# Designing a minibinder for a Mycoplasmatota sigma factor

The target is a sigma-70 family RNA polymerase sigma factor from Mycoplasmatota.

Target sequence: METLEERNEIIALYEKYGDLLAQSQKQALHLHLIEDLSYSEIGEELAMTRSGAYDAVKKAKLKLKDISKKINNN

Starting binder sequence: SSEEEEAEREEAERYADEFLRLVKELKRKLRRLARESGDEEEAEIYRRIVRRLSELALAVIKNYVEMRDEIARLIEIIRRILRALQ

A model of the two together, with the target as the first chain:
Amino acid sequence: METLEERNEIIALYEKYGDLLAQSQKQALHLHLIEDLSYSEIGEELAMTRSGAYDAVKKAKLKLKDISKKINNN
Amino acid sequence: SSEEEEAEREEAERYADEFLRLVKELKRKLRRLARESGDEEEAEIYRRIVRRLSELALAVIKNYVEMRDEIARLIEIIRRILRALQ
Repeated sequence: METLEERNEIIALYEKYGDLLAQSQKQALHLHLIEDLSYSEIGEELAMTRSGAYDAVKKAKLKLKDISKKINNN
Repeated sequence: SSEEEEAEREEAERYADEFLRLVKELKRKLRRLARESGDEEEAEIYRRIVRRLSELALAVIKNYVEMRDEIARLIEIIRRILRALQ
């Protein structure tokens, strides 16, 4: 259900703030967002479960949005 | 004119969505071919193509409104490649 506008926004945030993510979250988001891997494929690549990969991607997106809010609000 | 702009954006978005769906499918097939290859030089060719497709997909996500006609052509090319890989 992700729109192109939403996807574009997350890509922009990832390009600006991706280095501020924990390494596993950064890796999971890159594989999902840029490389189009499924969560199962991310799990195989990063030695985690499918649900762990889903959680890592979700947390990465939330963290990027939180970072952006804090920087833009201050 | 605002309705026209929104209609053009929605059409470009539909082309971009179809393109991205097809590219995702093609990348999956190419990754499978790379994993199943017994020849590392061949596997690296597939991986290189996957990287190029990811770069193209990123460009489409960022620029789909202005790339509408290019995307339409790319869709047909990718469909032909996918049929050839069946």

Nothing here was measured: all structures and outcomes are computed predictions.

1. Ala57→Lys + Leu58→Val, in the binder's second helix, is computed to be favorable relative to the starting design. Ala57 has no stable contact, whereas lysine forms a salt bridge with target Asp36 and a hydrogen bond to the backbone of target Leu33, despite lying near the target's positive Arg7. Valine, like leucine, rests against target Ile11. The lysine's new bonds are a plausible source of the gain, though neither substitution is tested alone. This candidate becomes the current lead.

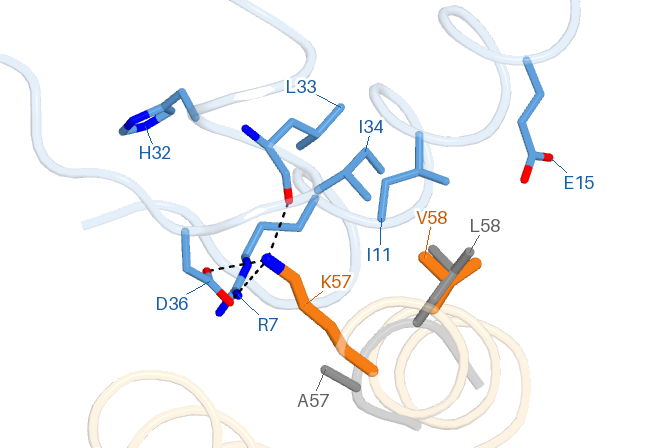
Ala57→Lys + Leu58→Val near target Arg7, Ile11, Leu33 and Asp36, with old side chains gray, new ones orange and target residues blue. Here and below, any dashes link polar atoms that lie close in one sampled model; the discussion ignores those that don't recur across predictions.

2. Asp17→Phe + Lys57→Trp is computed to be strongly unfavorable. In the current lead, Asp17 on the first helix touches target Leu4, and Lys57 pairs with target Asp36. With bulky aromatics at both positions, the binder can no longer be placed reliably on the target. Lost charge pairing or crowding could be responsible.

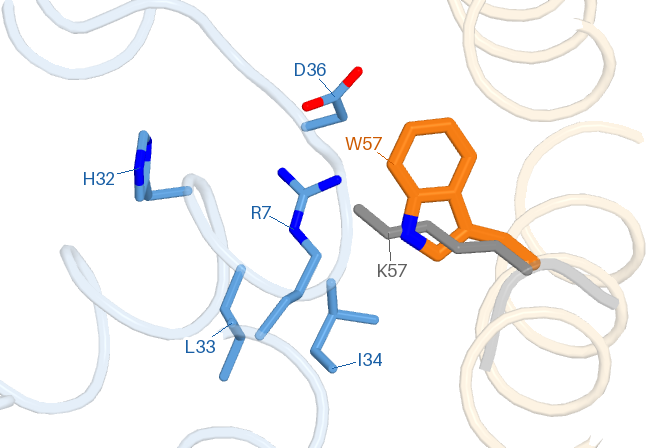
Lys57→Trp beside target Arg7, Leu33 and Asp36.

3. For Tyr64→Pro + Glu66→Ala, both in the second helix, the computed effect is neutral. Proline gives up the tyrosine's contact with target Leu4, and binder Lys27 loses its hold on target Glu35. Position 66 has no lasting contact either way. The lost interactions appear dispensable in this combination, and the current lead stays.

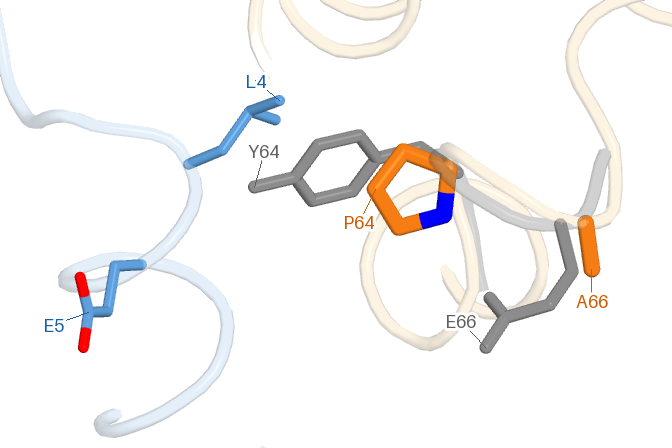
Tyr64→Pro + Glu66→Ala with target Leu4 and Glu5.

4. Tyr64→Phe makes essentially no computed difference. Either ring lies against target Leu4, which suggests that the tyrosine's hydroxyl adds little to this nonpolar contact. Tyrosine is retained.

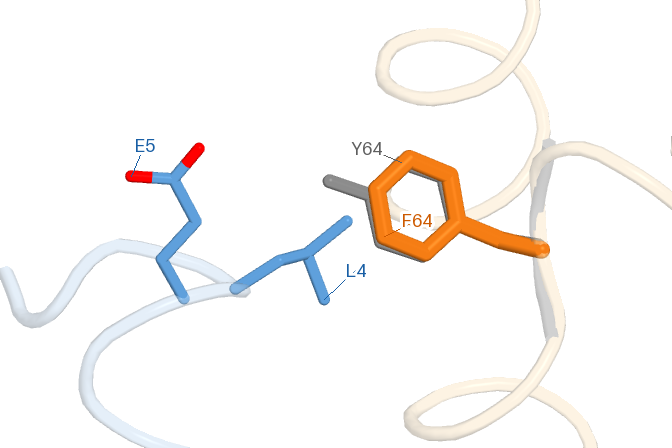
Tyr64→Phe next to target Leu4 and Glu5.

5. The candidate with Asp17→Glu + Glu42→Lys is computed to be favorable. Where Asp17 simply touches target Leu4, glutamate forms a salt bridge with target Arg7, probably because its extra methylene brings the charge within reach. Position 42, in the second helix, makes no sustained contact before or after. The bridge is the visible explanation, but the charge reversal could also contribute. Both substitutions are carried forward.

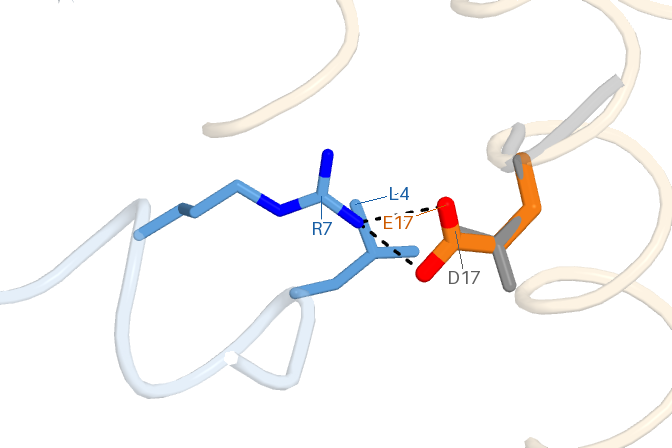
Asp17→Glu alongside target Leu4 and Arg7.

6. Lys62→Tyr, in the second helix, comes out as unfavorable in the computation. Tyrosine spreads across target Asn8, Ile11, Ala12 and Glu15, hydrogen bonding to Glu15 and the Ala12 backbone. However, it sacrifices the lysine's salt bridge with target Glu15. Broader contact apparently does not make up for the charge pair, so lysine stays.

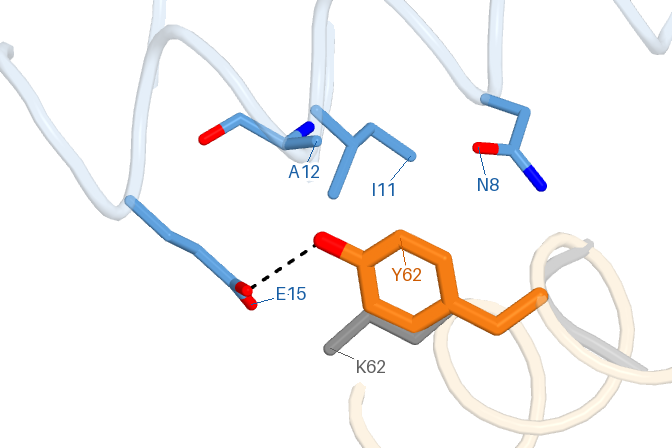
Lys62→Tyr with target Asn8, Ile11, Ala12 and Glu15.

7. A favorable effect is computed for Val50→Arg, also in the second helix. Valine only grazes target Glu35, and arginine only grazes target Glu35 and Leu37. The clearer changes are elsewhere: binder Arg31 moves its salt bridge from target Glu35 to Glu41, while binder Lys27 loses a hydrogen bond to the Glu35 backbone and settles against target Asp36. Extra positive charge may suit this acidic stretch. The candidate takes over as the current lead.

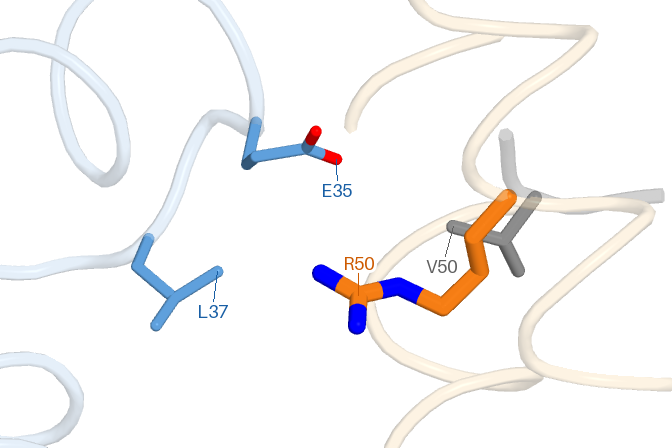
Val50→Arg near target Glu35 and Leu37.

8. Leu20→Phe + Arg35→Pro, both in the first helix, is computed to be highly unfavorable. Phenylalanine presses against target Leu4 and Arg7, which leucine only brushes, and proline loses the arginine's faint contact with target Glu44. Binder Glu17 also leaves target Leu4, and binder Arg31 loses its bridge to target Glu44. The ring may shift the helix, and proline may distort it, but this pair cannot separate those effects.

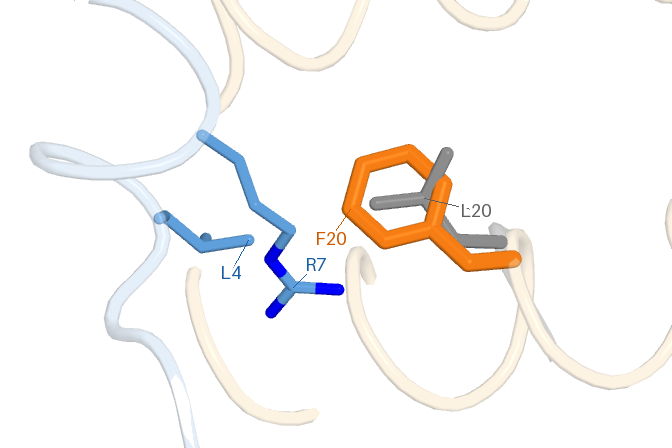
Leu20→Phe beside target Leu4 and Arg7.

9. With Arg31→Glu + Lys62→Gln, the computed result is strongly unfavorable. Arg31, in the first helix, forms salt bridges with target Glu41, Glu44 and Glu45. Glutamate holds none of them and would be expected to repel that cluster. Gln62 still hydrogen bonds to target Glu15 but cannot pair charges with it. Both substitutions remove a positive partner for target acids, so both may contribute.

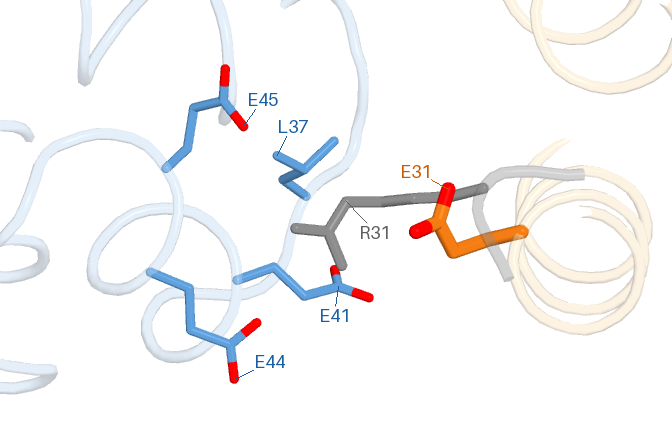
Arg31→Glu with target Leu37, Glu41, Glu44 and Glu45.

10. Glu13→Pro + Glu17→Gln is computed to be unfavorable. Both first-helix glutamates lie against target Leu4, while their replacements hardly reach it, and neutral glutamine loses the salt bridge with target Arg7. Binder Ala16 picks up contact with Leu4, apparently without compensating. Proline's poor fit in helices may add to the cost.

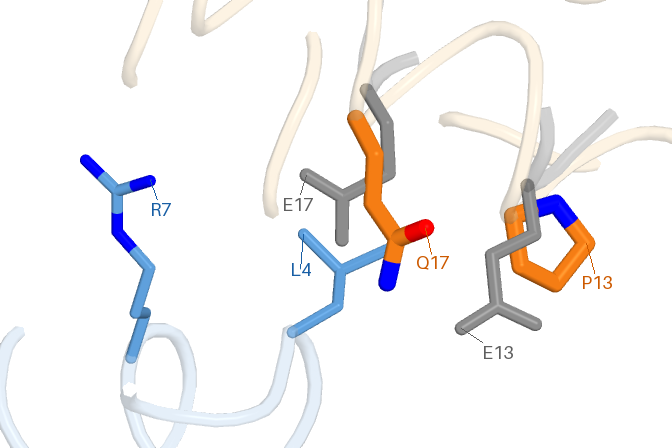
Glu13→Pro + Glu17→Gln near target Leu4 and Arg7.

11. Val23→Ile, in the first helix, is computed to be neutral. Valine's marginal contact with target Asp36 disappears with isoleucine, suggesting that it contributes little. The current lead is unchanged.

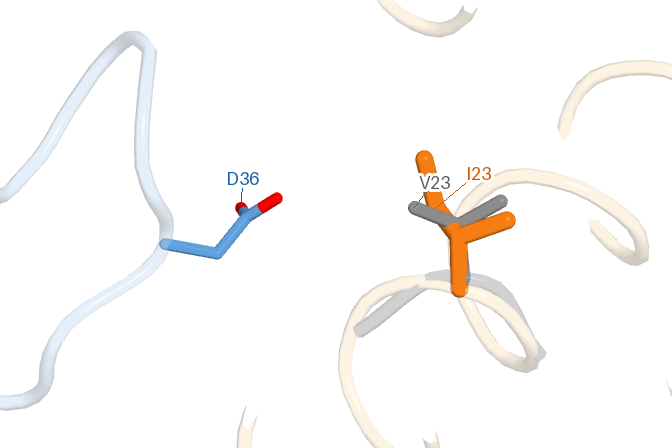
Val23→Ile and target Asp36.

12. The computation finds Arg31→Lys + Arg50→Leu unfavorable. Lysine keeps the salt bridge with target Glu41 but not those with Glu44 and Glu45, perhaps because its compact charged tip cannot span the cluster as arginine's broad guanidinium group does. Leu50 gives up both a positive charge and light contact with target Glu35 and Leu37. Either substitution could account for the decline.

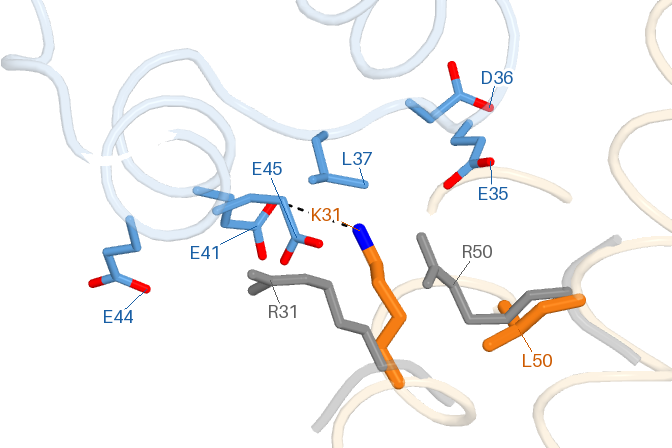
Arg31→Lys + Arg50→Leu with target Glu35, Leu37, Glu41, Glu44 and Glu45.

13. On its own, Leu20→Phe is computed to be strongly unfavorable. The ring makes firmer contact with target Leu4 than leucine does, but farther along the helix, binder Arg31 loses its bridges to target Glu44 and Glu45. Added bulk may change how the whole helix sits. This substitution is enough for a large penalty, even without the proline of candidate 8.

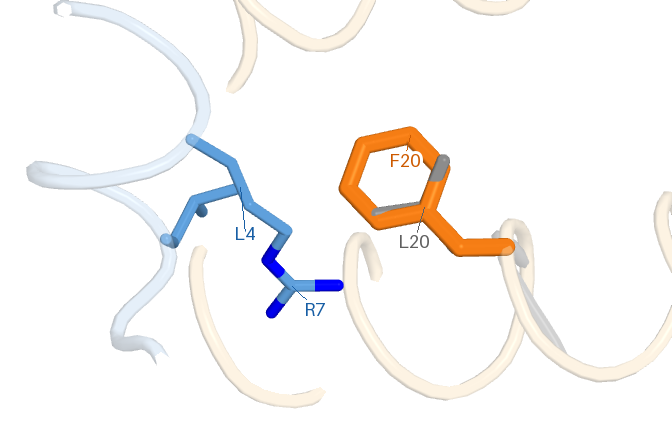
Leu20→Phe near target Leu4 and Arg7.

14. Ile61→Lys, in the second helix, has a very unfavorable computed effect. Isoleucine nestles against target Asn8 and Ile11, while the lysine candidate yields no dependable placement of the binder. A likely reason is that a charged, flexible side chain is a poor replacement for a branched hydrocarbon against Ile11.

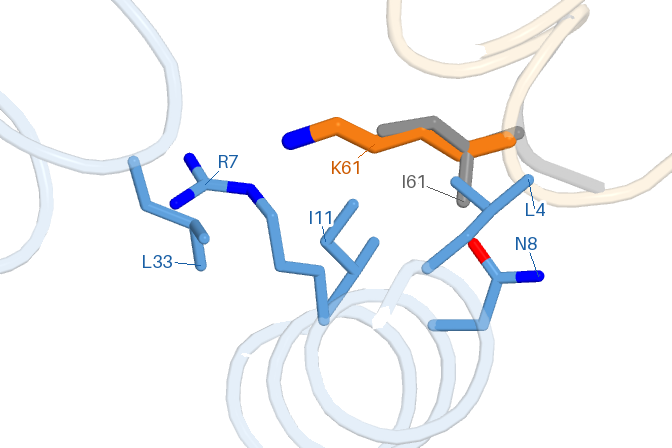
Ile61→Lys among target Leu4, Arg7, Asn8, Ile11 and Leu33.

15. Val23→Ala is computed to be favorable. Like isoleucine earlier, alanine drops the faint contact with target Asp36 and adds none, so the contacts do not explain the gain. Its small size or its preference for helices might help. This candidate becomes the current lead.

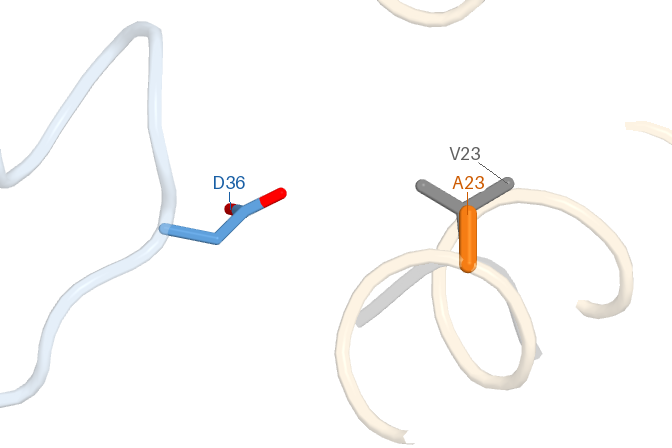
Val23→Ala and target Asp36.

16. Together, Arg31→Met + Ser54→Thr are computed to be strongly unfavorable. Methionine still lies against target Leu37 and Glu41 but forms no salt bridges with the glutamate cluster. In the second helix, threonine still touches target Ile34 but lacks serine's hydrogen bond to its backbone. Packing without the polar bonds seems insufficient, though the cost cannot be divided between the two positions.

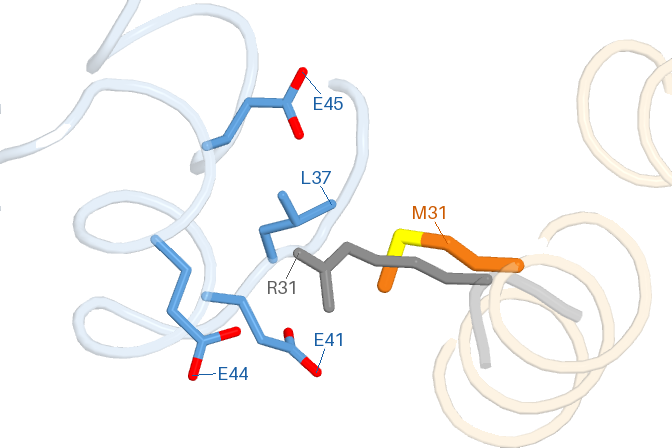
Arg31→Met beside target Leu37, Glu41, Glu44 and Glu45.

The best design overall is candidate 15, which carries Asp17→Glu + Val23→Ala + Glu42→Lys + Val50→Arg + Ala57→Lys + Leu58→Val. It is computed to be far more favorable than the start, and its interface is predicted with confidence.

Final binder sequence: SSEEEEAEREEAERYAEEFLRLAKELKRKLRRLARESGDEEKAEIYRRIRRRLSELKVAVIKNYVEMRDEIARLIEIIRRILRALQ

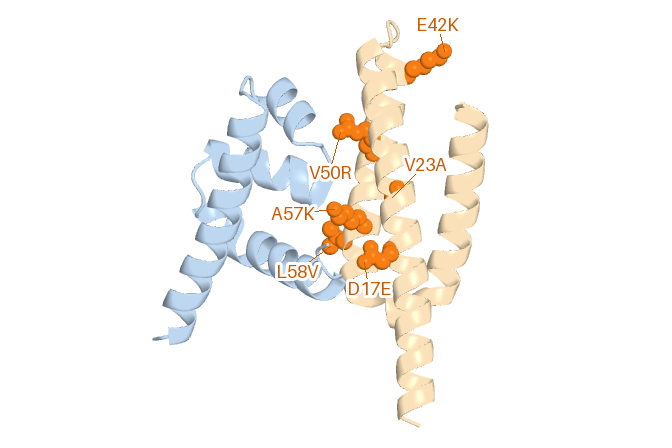
The final complex, with the target pale blue, the binder pale orange and side chains that differ from the start as orange spheres.

Against this target, the predictions favor positive side chains facing its acidic surface. Binder position 31 is best served by arginine, which spans target Glu41, Glu44 and Glu45. Candidates with glutamate, lysine or methionine there all fare worse, though each carries a second substitution. In the final model, binder Lys27 and Lys57 pair with target Asp36, Arg50 with target Glu35, and Lys62 with target Glu15, while binder Arg28 and Arg35 also reach the glutamate cluster. Binder Ser54 and Lys57 add hydrogen bonds to the target's backbone.

Around target Leu4, Arg7 and Ile11, the predictions favor a nonpolar isoleucine at binder position 61 and a glutamate at 17 to meet Arg7. They prefer leucine at 20 and a small alanine at 23, while position 64 is tolerant. They argue against lysine at 61, aromatic replacements at 20 or 62, and trading salt bridges for packing alone.